# Designing a minibinder against a universal stress protein

The starting design is a 70-residue minibinder that lays its sixth strand alongside a strand of the target, a universal stress protein from Thioalkalivibrio. All structures and binding outcomes here come from computation, and none has been measured.

Target sequence: MAAYQRILVCLDLDPHCGQTLSRAARLAQACGARLEAIHVVEHHAPMDLDYGLGGLPGIELDLPALLKVARERLDGLMREAGLEETPREVLAGMAHLEIPRLAEERDVDLIVMGAHARRGLERLLGSTTRAVLNHAPCDVLAVRLEKQPQP

Starting design: MSKKFKVRVNNGLVAVPLPDGDELEFPVVLDEEPTQATVDEKDDKYIVTLYNEDGEPLAIVFVQKRRRRR

Backbone model:
């Protein structure tokens, strides 16, 4: 059996991150591991979160408001996955720094991240995943997020 | 430049031999069952890629050459 005991799943809260969460949860169950979920809000306005909330001239979203929206979205995602009681956290910072730091602090032995397939195999890993690998203190799993390649 | 080799799923696990003589046993939590793998080596890691029958990558596991905990 795989020997992982503490798994950290990193979610970017895009429309496909439910697949990442589901696979990390199944992996944790198969290993008998603890699962924790995180999302990192980067301090510049996240483009995905801004399109519905702050795309108007002269409107600035402050960090507490961004964290609240991110937490609500993470809570909703966890509930839809049947994981409402699974520990979760929203952090502020740079994902490639915060994720490895948290993994070390909590003795995480596997980081799970989604990998968005773009055109060609060379695009399986995103820039955030590659940056996390430079600092990761443990094994990392990058899972393909779609059952079929995007057109 | 590693070559793909066949892997088998046994009791929900895929086993991938590593260059140091150890073996990665990985629970199958993918949309498709892996049937092929490659193992590459870079720096302090093994890079294990799992593929379906059509040669499409399903997942990449970056395995630390050191033990799981320091």
């Amino acid at each position: 059996m795989a020997a992982y005991q503490r798994i950290l799943v990193c979610l970017d809260l895009d429309p496909h991150c439910g697949q990442t969460l589901s696979r990390a949860a199944r992996l944790a169950q198969a290993c008998g591991a603890r699962l924790e979920a995180i999302h990192v809000v980067e301090h510049h306005a996240p483009m995905d979160l801004d399109y519905g909330l702050g795309g108007l001239p002269g409107i600035e979203l402050d960090l507490p408001a961004l964290l609240k929206v991110a937490r609500e979205r993470l809570d909703g995602l966890m509930r839809e996955a049947g994981l409402e009681e699974t520990p979760r956290e929203v952090l502020a910072g740079m994902a490639h720094l915060e994720i490895p730091r948290l993994a070390e602090e909590r003795d995480v032995d596997l980081i799970v991240m989604g990998a968005h397939a773009r055109r060609g195999l060379e695009r399986l890993l995103g820039s955030t995943t590659r940056a996390v690998l430079n600092h990761a203190p443990c094994d990392v799993l990058a899972v393909r997020l779609e059952k079929q390649p995007q057109p | 430049m590693s070559k793909k080799f066949k892997v088998r799923v046994n009791n929900g696990l895929v086993a991938v031999p590593l260059p140091d003589g150890d073996e990665l046993e990985f629970p199958v939590v993918l949309d498709e069952e892996p049937t092929q793998a490659t193992v590459d080596e870079k720096d302090d890691k093994y890079i294990v890629t799992l593929y379906n029958e059509d040669g499409e990558p399903l997942a990449i596991v970056f395995v630390q050459k050191r033990r799981r905990r320091r």

Binder L58, I60 and F62 form backbone hydrogen bonds with target R144, A142 and V140, respectively. Nearby, binder F26, P27 and V29 rest against the target helix carrying L27. Salt bridges join binder E32 and E56 to target R144, and binder D31 to target R23.

Each step changes the parent, the best design so far. Below, residues belong to the binder unless marked as the target's.

## The paired strand and its neighbours

The first step is F62->A, in strand 6, and computed binding goes up. The phenylalanine lay against target L125, L133 and V140. Alanine gives up that packing but keeps the backbone bond to target V140. Meanwhile I60 reaches target L133 and K45 bonds to the backbone of target N134, although V29 loses a hydrogen bond. Removing the ring probably lets its neighbours settle closer. This design becomes the parent.

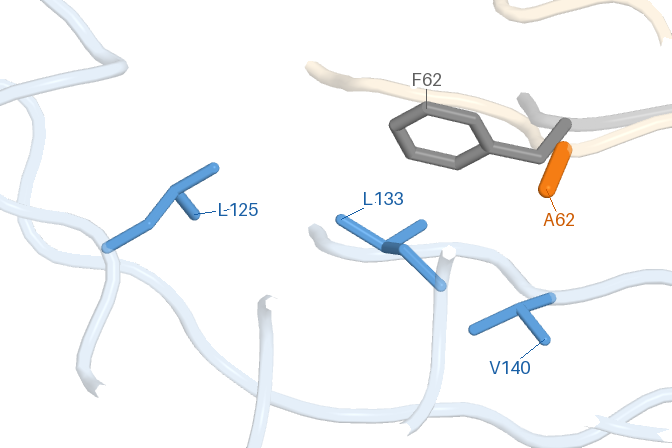
F62->A beside target L125, L133 and V140, with the old side chain gray, the new one orange and target residues blue. Throughout, dashed lines are the polar contacts of just the one model drawn; the text counts only contacts that most of the models share.

Together, F26->H, P27->F, E32->L and L58->S are expected to hurt. In strand 3, H26 trades a hydrophobic patch, target Y4, L27 and L141, for target M1, and F27 makes no lasting contact. L32 meets target R23 but cannot form the salt bridge to target R144, while S58 keeps its backbone bond. Lost packing and lost charge pairing are both plausible causes, and the parent stays.

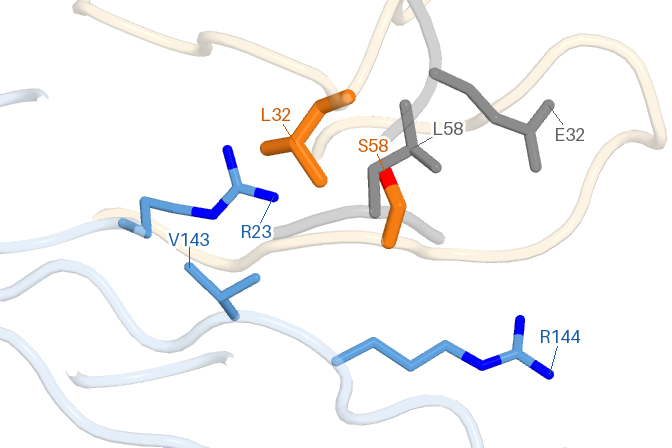
L58->S and E32->L near target R23, V143 and R144.

With G12->N, P27->E, I47->M and Q64->P, computed binding rises. N12, in a loop, brushes target L27 and A30, and position 27 moves from target L27 to target A3 and Y4. In strand 5, the longer, flexible M47 reaches target L133, where isoleucine had no steady contact. P64 loses a backbone hydrogen bond to target D139 but sits against it and target C138. Elsewhere, V28 takes over from F26 against target L141, and K45 bonds to the backbone of target L133. No single change can be credited, and all four enter the new parent.

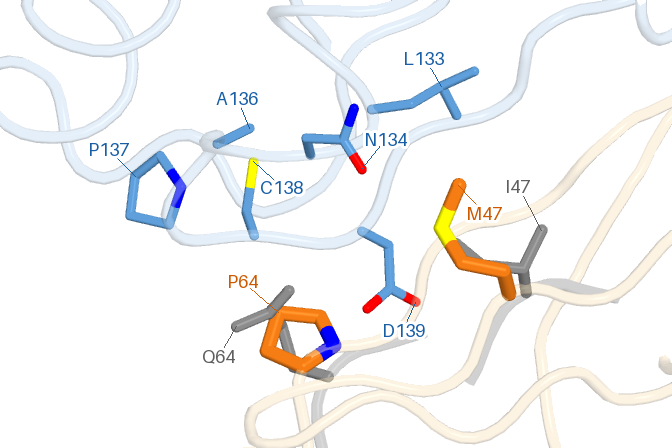
Q64->P and I47->M with target L133, N134 and A136 through D139.

Computed binding goes down with E25->R, E32->M, E56->V and A62->I. Position 25 loses only a faint contact, but the uncharged M32 and V56 remove both salt bridges to target R144. I62 adds contact with target V140 while M47 and I60 leave target L133. Lost charge pairing, crowding or both may be responsible.

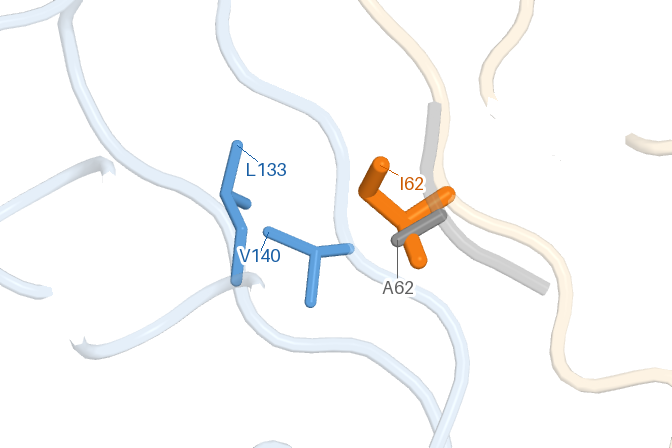
A62->I beside target L133 and V140.

## The ends of strand 6 and the tail

The combination E56->D, V61->L, P64->E and R67->S is expected to hurt badly. The shorter D56 only grazes target R144, and S67, in the tail helix, cannot replace arginine's salt bridge to target D139. E64 regains a backbone bond to that aspartate but brings a negative charge near it. L61 sits more firmly against target L141, yet the binder shifts, and E27 and V63 lose contacts.

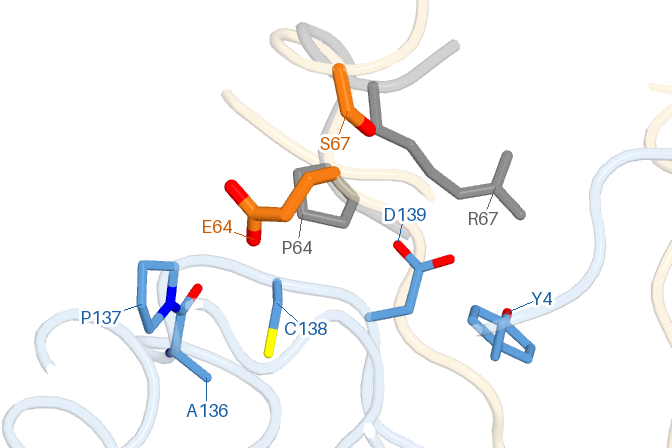
P64->E and R67->S with target Y4 and A136 through D139.

P57->A, in the loop before strand 6, leaves computed binding about level. Alanine still touches target L121, and losing the backbone hydrogen bond to target R144 has little apparent cost. The parent keeps proline.

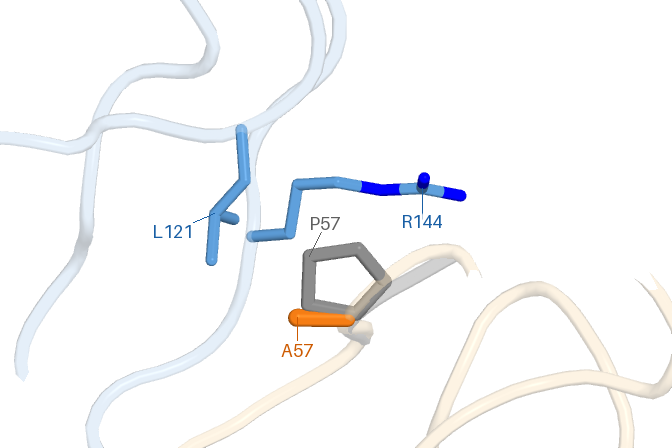
P57->A near target L121 and R144.

R68->H is also expected to make little difference. Neither side chain holds a steady target contact from this tail position, and the change is not carried forward.

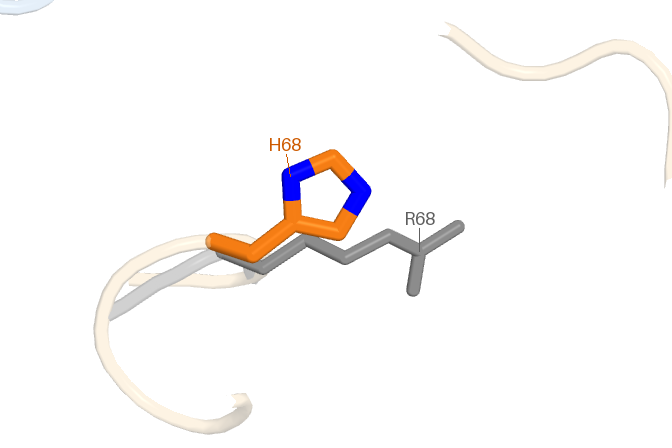
R68->H, with no target residue close enough to draw.

## The middle of the interface and its flanking charges

Computed binding falls sharply with F26->M, E32->K, A59->K and A62->S, and the model cannot place the binder reliably. In the parent, E32 pairs with target R144, A59 fits against target V143, A62 meets target L133, and F26 skims target Y4 and D139. Lysines near the target's arginine could be repelled, and serine is more polar than its leucine neighbour favors, but these remain inferences.

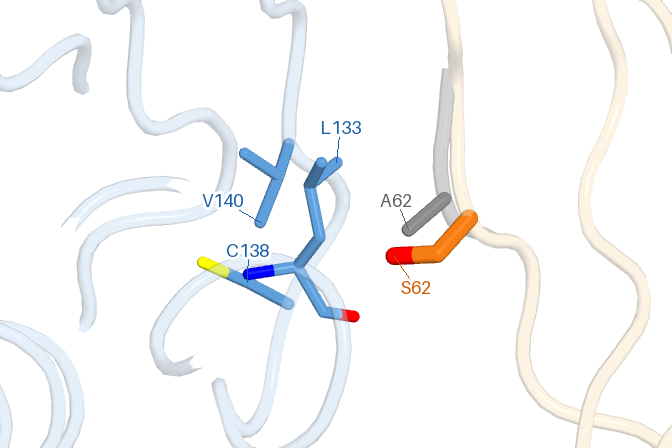
A62->S, with the variant laid onto the earlier design's pose, near target L133, C138 and V140.

K45->S, E56->K, L58->W and A59->L are likewise expected to do great harm. No trustworthy binding position emerges, so only the old contacts guide us. Serine is probably too short for K45's bonds to the backbone of target L133 and N134. K56 reverses a charge facing target R144, and W58 and L59 add bulk where the strands pair.

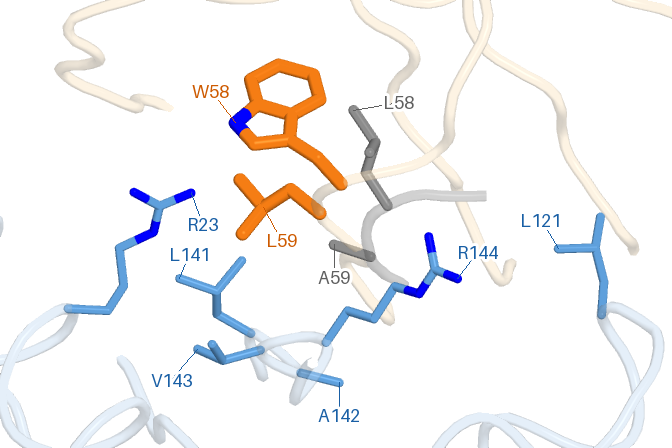
A59->L and L58->W with target R23, L121 and L141 through R144.

For E25->K, V29->L, K45->E and L58->K, computed binding drops steeply, again with the binder's placement uncertain. E25 only brushed target M1, but V29 fitted against target R26 and L27, where leucine may be too large. Glutamate cannot donate K45's hydrogen bonds, and K58 adds positive charge near target R144.

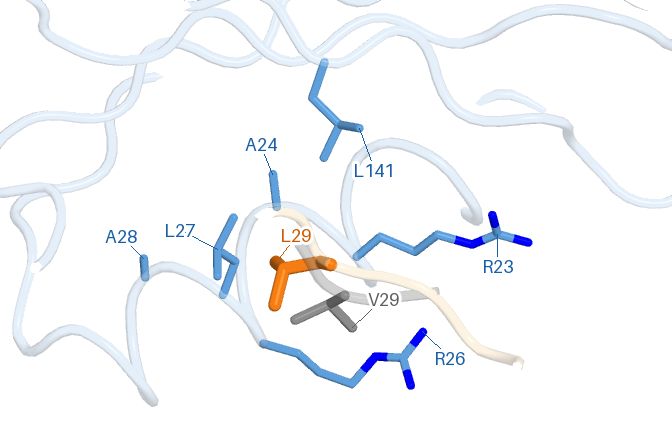
V29->L, with the variant laid onto the earlier design's pose, near target R23, A24, R26, L27, A28 and L141.

I60->V, in strand 6, is expected neither to help nor to hurt appreciably. The shorter valine loses target L121 but keeps target L125 and L133 and the backbone bond to target A142. Either branched hydrophobic side chain seems adequate, and isoleucine stays.

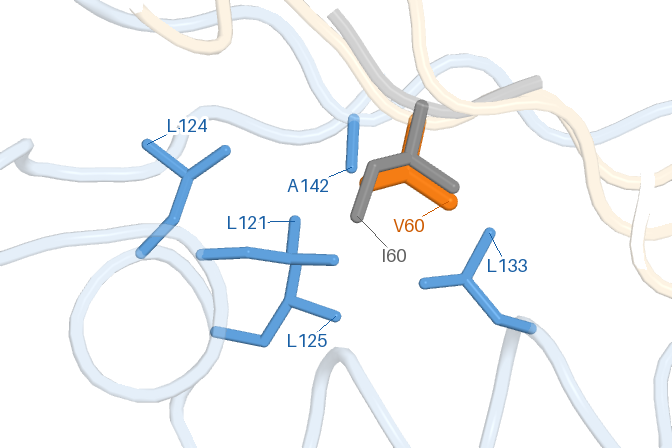
I60->V among target L121, L124, L125, L133 and A142.

## Strands 3 and 6

E23->T leaves computed binding essentially unchanged. This strand 3 position has no lasting target contact either way. A salt bridge appears between R68 and target E104 without evident benefit, and the parent stands.

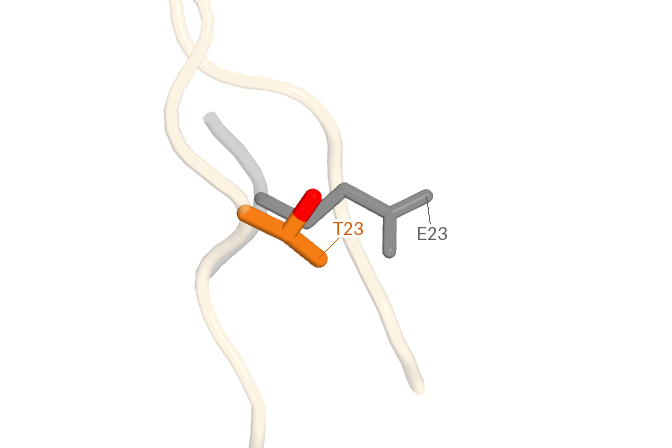
E23->T, with no target residue within drawing range.

A large fall in computed binding follows E56->M, L58->R, A59->I and P64->L. M56 loses the salt bridge to target R144. R58 keeps the strand pairing but sits near the like-charged target R23. I59 replaces alanine's close fit against target V143 with glancing contacts, while L64 stays against target C138 and bonds to target D139. The binder shifts and E32 loses its salt bridge too, perhaps through repulsion and crowding.

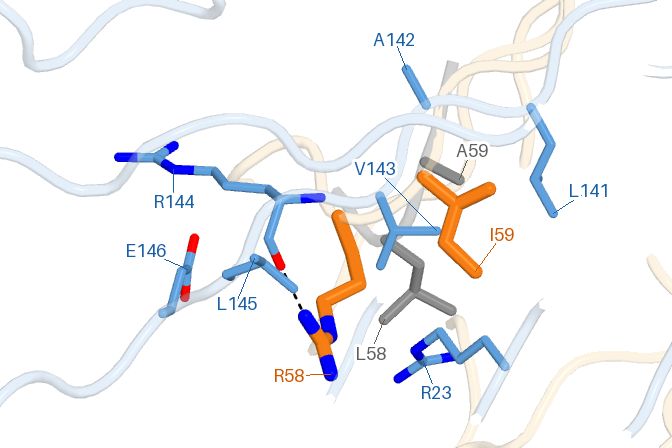
L58->R and A59->I with target R23 and L141 through E146.

F26->L, V28->A, V63->I and R67->G are expected to hurt considerably. L26 finds target L27, and I63 still meets target D139. However, the smaller A28 no longer reaches target L141, and G67 loses the salt bridge to target D139. E27, K45 and P57 also lose contacts, suggesting a wider loosening.

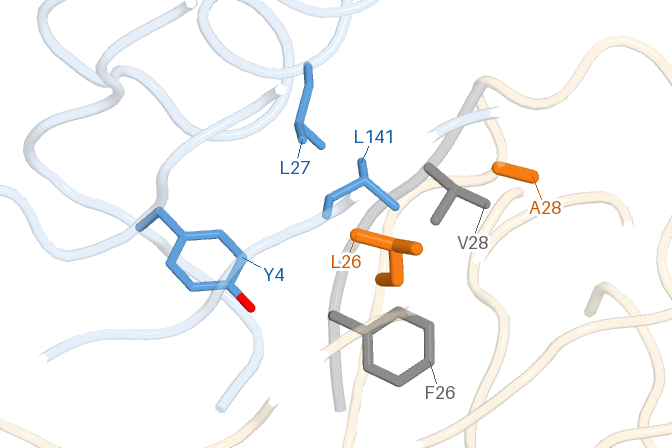
F26->L and V28->A, with the old binder laid onto the new pose, near target Y4, L27 and L141.

F26->Y alone sends computed binding far down. Both rings only skim target Y4, and tyrosine loses a faint touch on target D139, so the contacts do not explain the size of the drop. The added hydroxyl may be hard to accommodate.

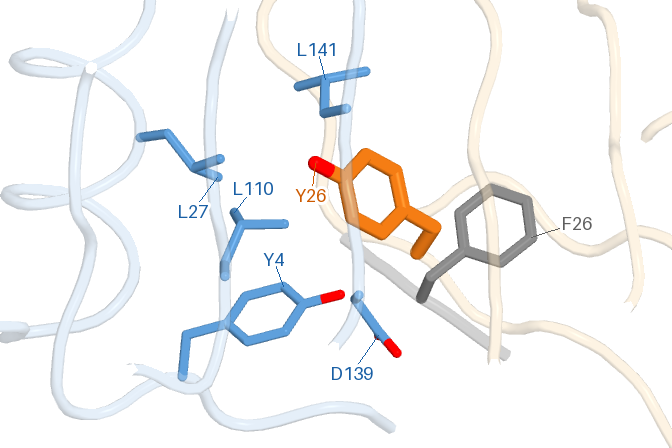
F26->Y near target Y4, L27, L110, D139 and L141.

A62->L is expected to hurt a great deal. Leucine keeps alanine's contacts and adds packing against target V140. Yet I60 exchanges target L133 for target L124, and K45 loses its bond to target L133. The extra bulk appears to displace useful neighbours.

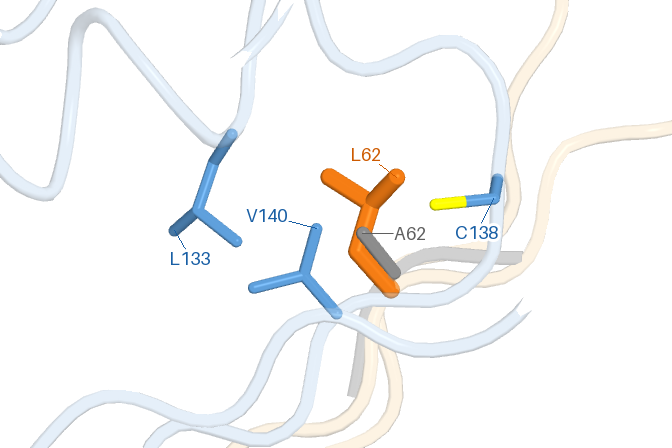
A62->L beside target L133, C138 and V140.

With A62->I by itself, computed binding goes down. Isoleucine also adds packing against target V140, while M47 and I60 lose target L133, as in the earlier combination containing this change. Phenylalanine, leucine and isoleucine all fare worse than alanine here, probably because they crowd this spot.

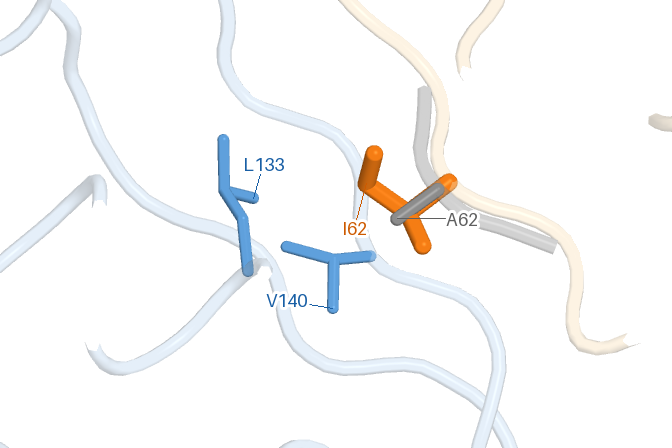
A62->I on its own, beside target L133 and V140.

## What the target wants

The best design carries F62->A from the first step and G12->N, P27->E, I47->M and Q64->P from the third. Its interface is modelled with confidence, and it is predicted to bind better than the start.

Final design: MSKKFKVRVNNNLVAVPLPDGDELEFEVVLDEEPTQATVDEKDDKYMVTLYNEDGEPLAIVAVPKRRRRR

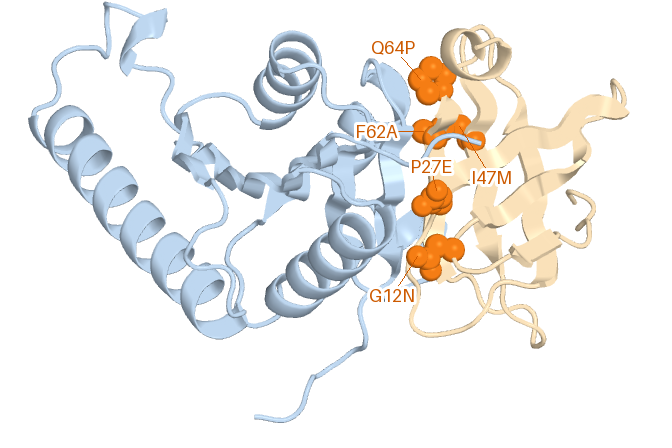
The whole final complex, with the target pale blue, the binder pale orange and side chains that differ from the start as orange spheres.

The predictions favor backbone pairing from positions 58, 60 and 62 to target R144, A142 and V140. Single changes give the firmest guidance: alanine rather than a large hydrophobic residue at 62, isoleucine or valine at 60, and phenylalanine rather than tyrosine at 26. Positions 23, 57 and 68 tolerate the changes tried.

Combined changes give more tentative support to glutamates at 32 and 56 facing target R144, and arginine at 67 facing target D139. They also suggest keeping lysine at 45 and methionine at 47 beside target L133, valines at 28 and 29 against target L141 and L27, and a small side chain at 59. The predictions disfavor positive charge near target R23 and R144, and bulk along the paired strand that gains a contact at its neighbours' expense.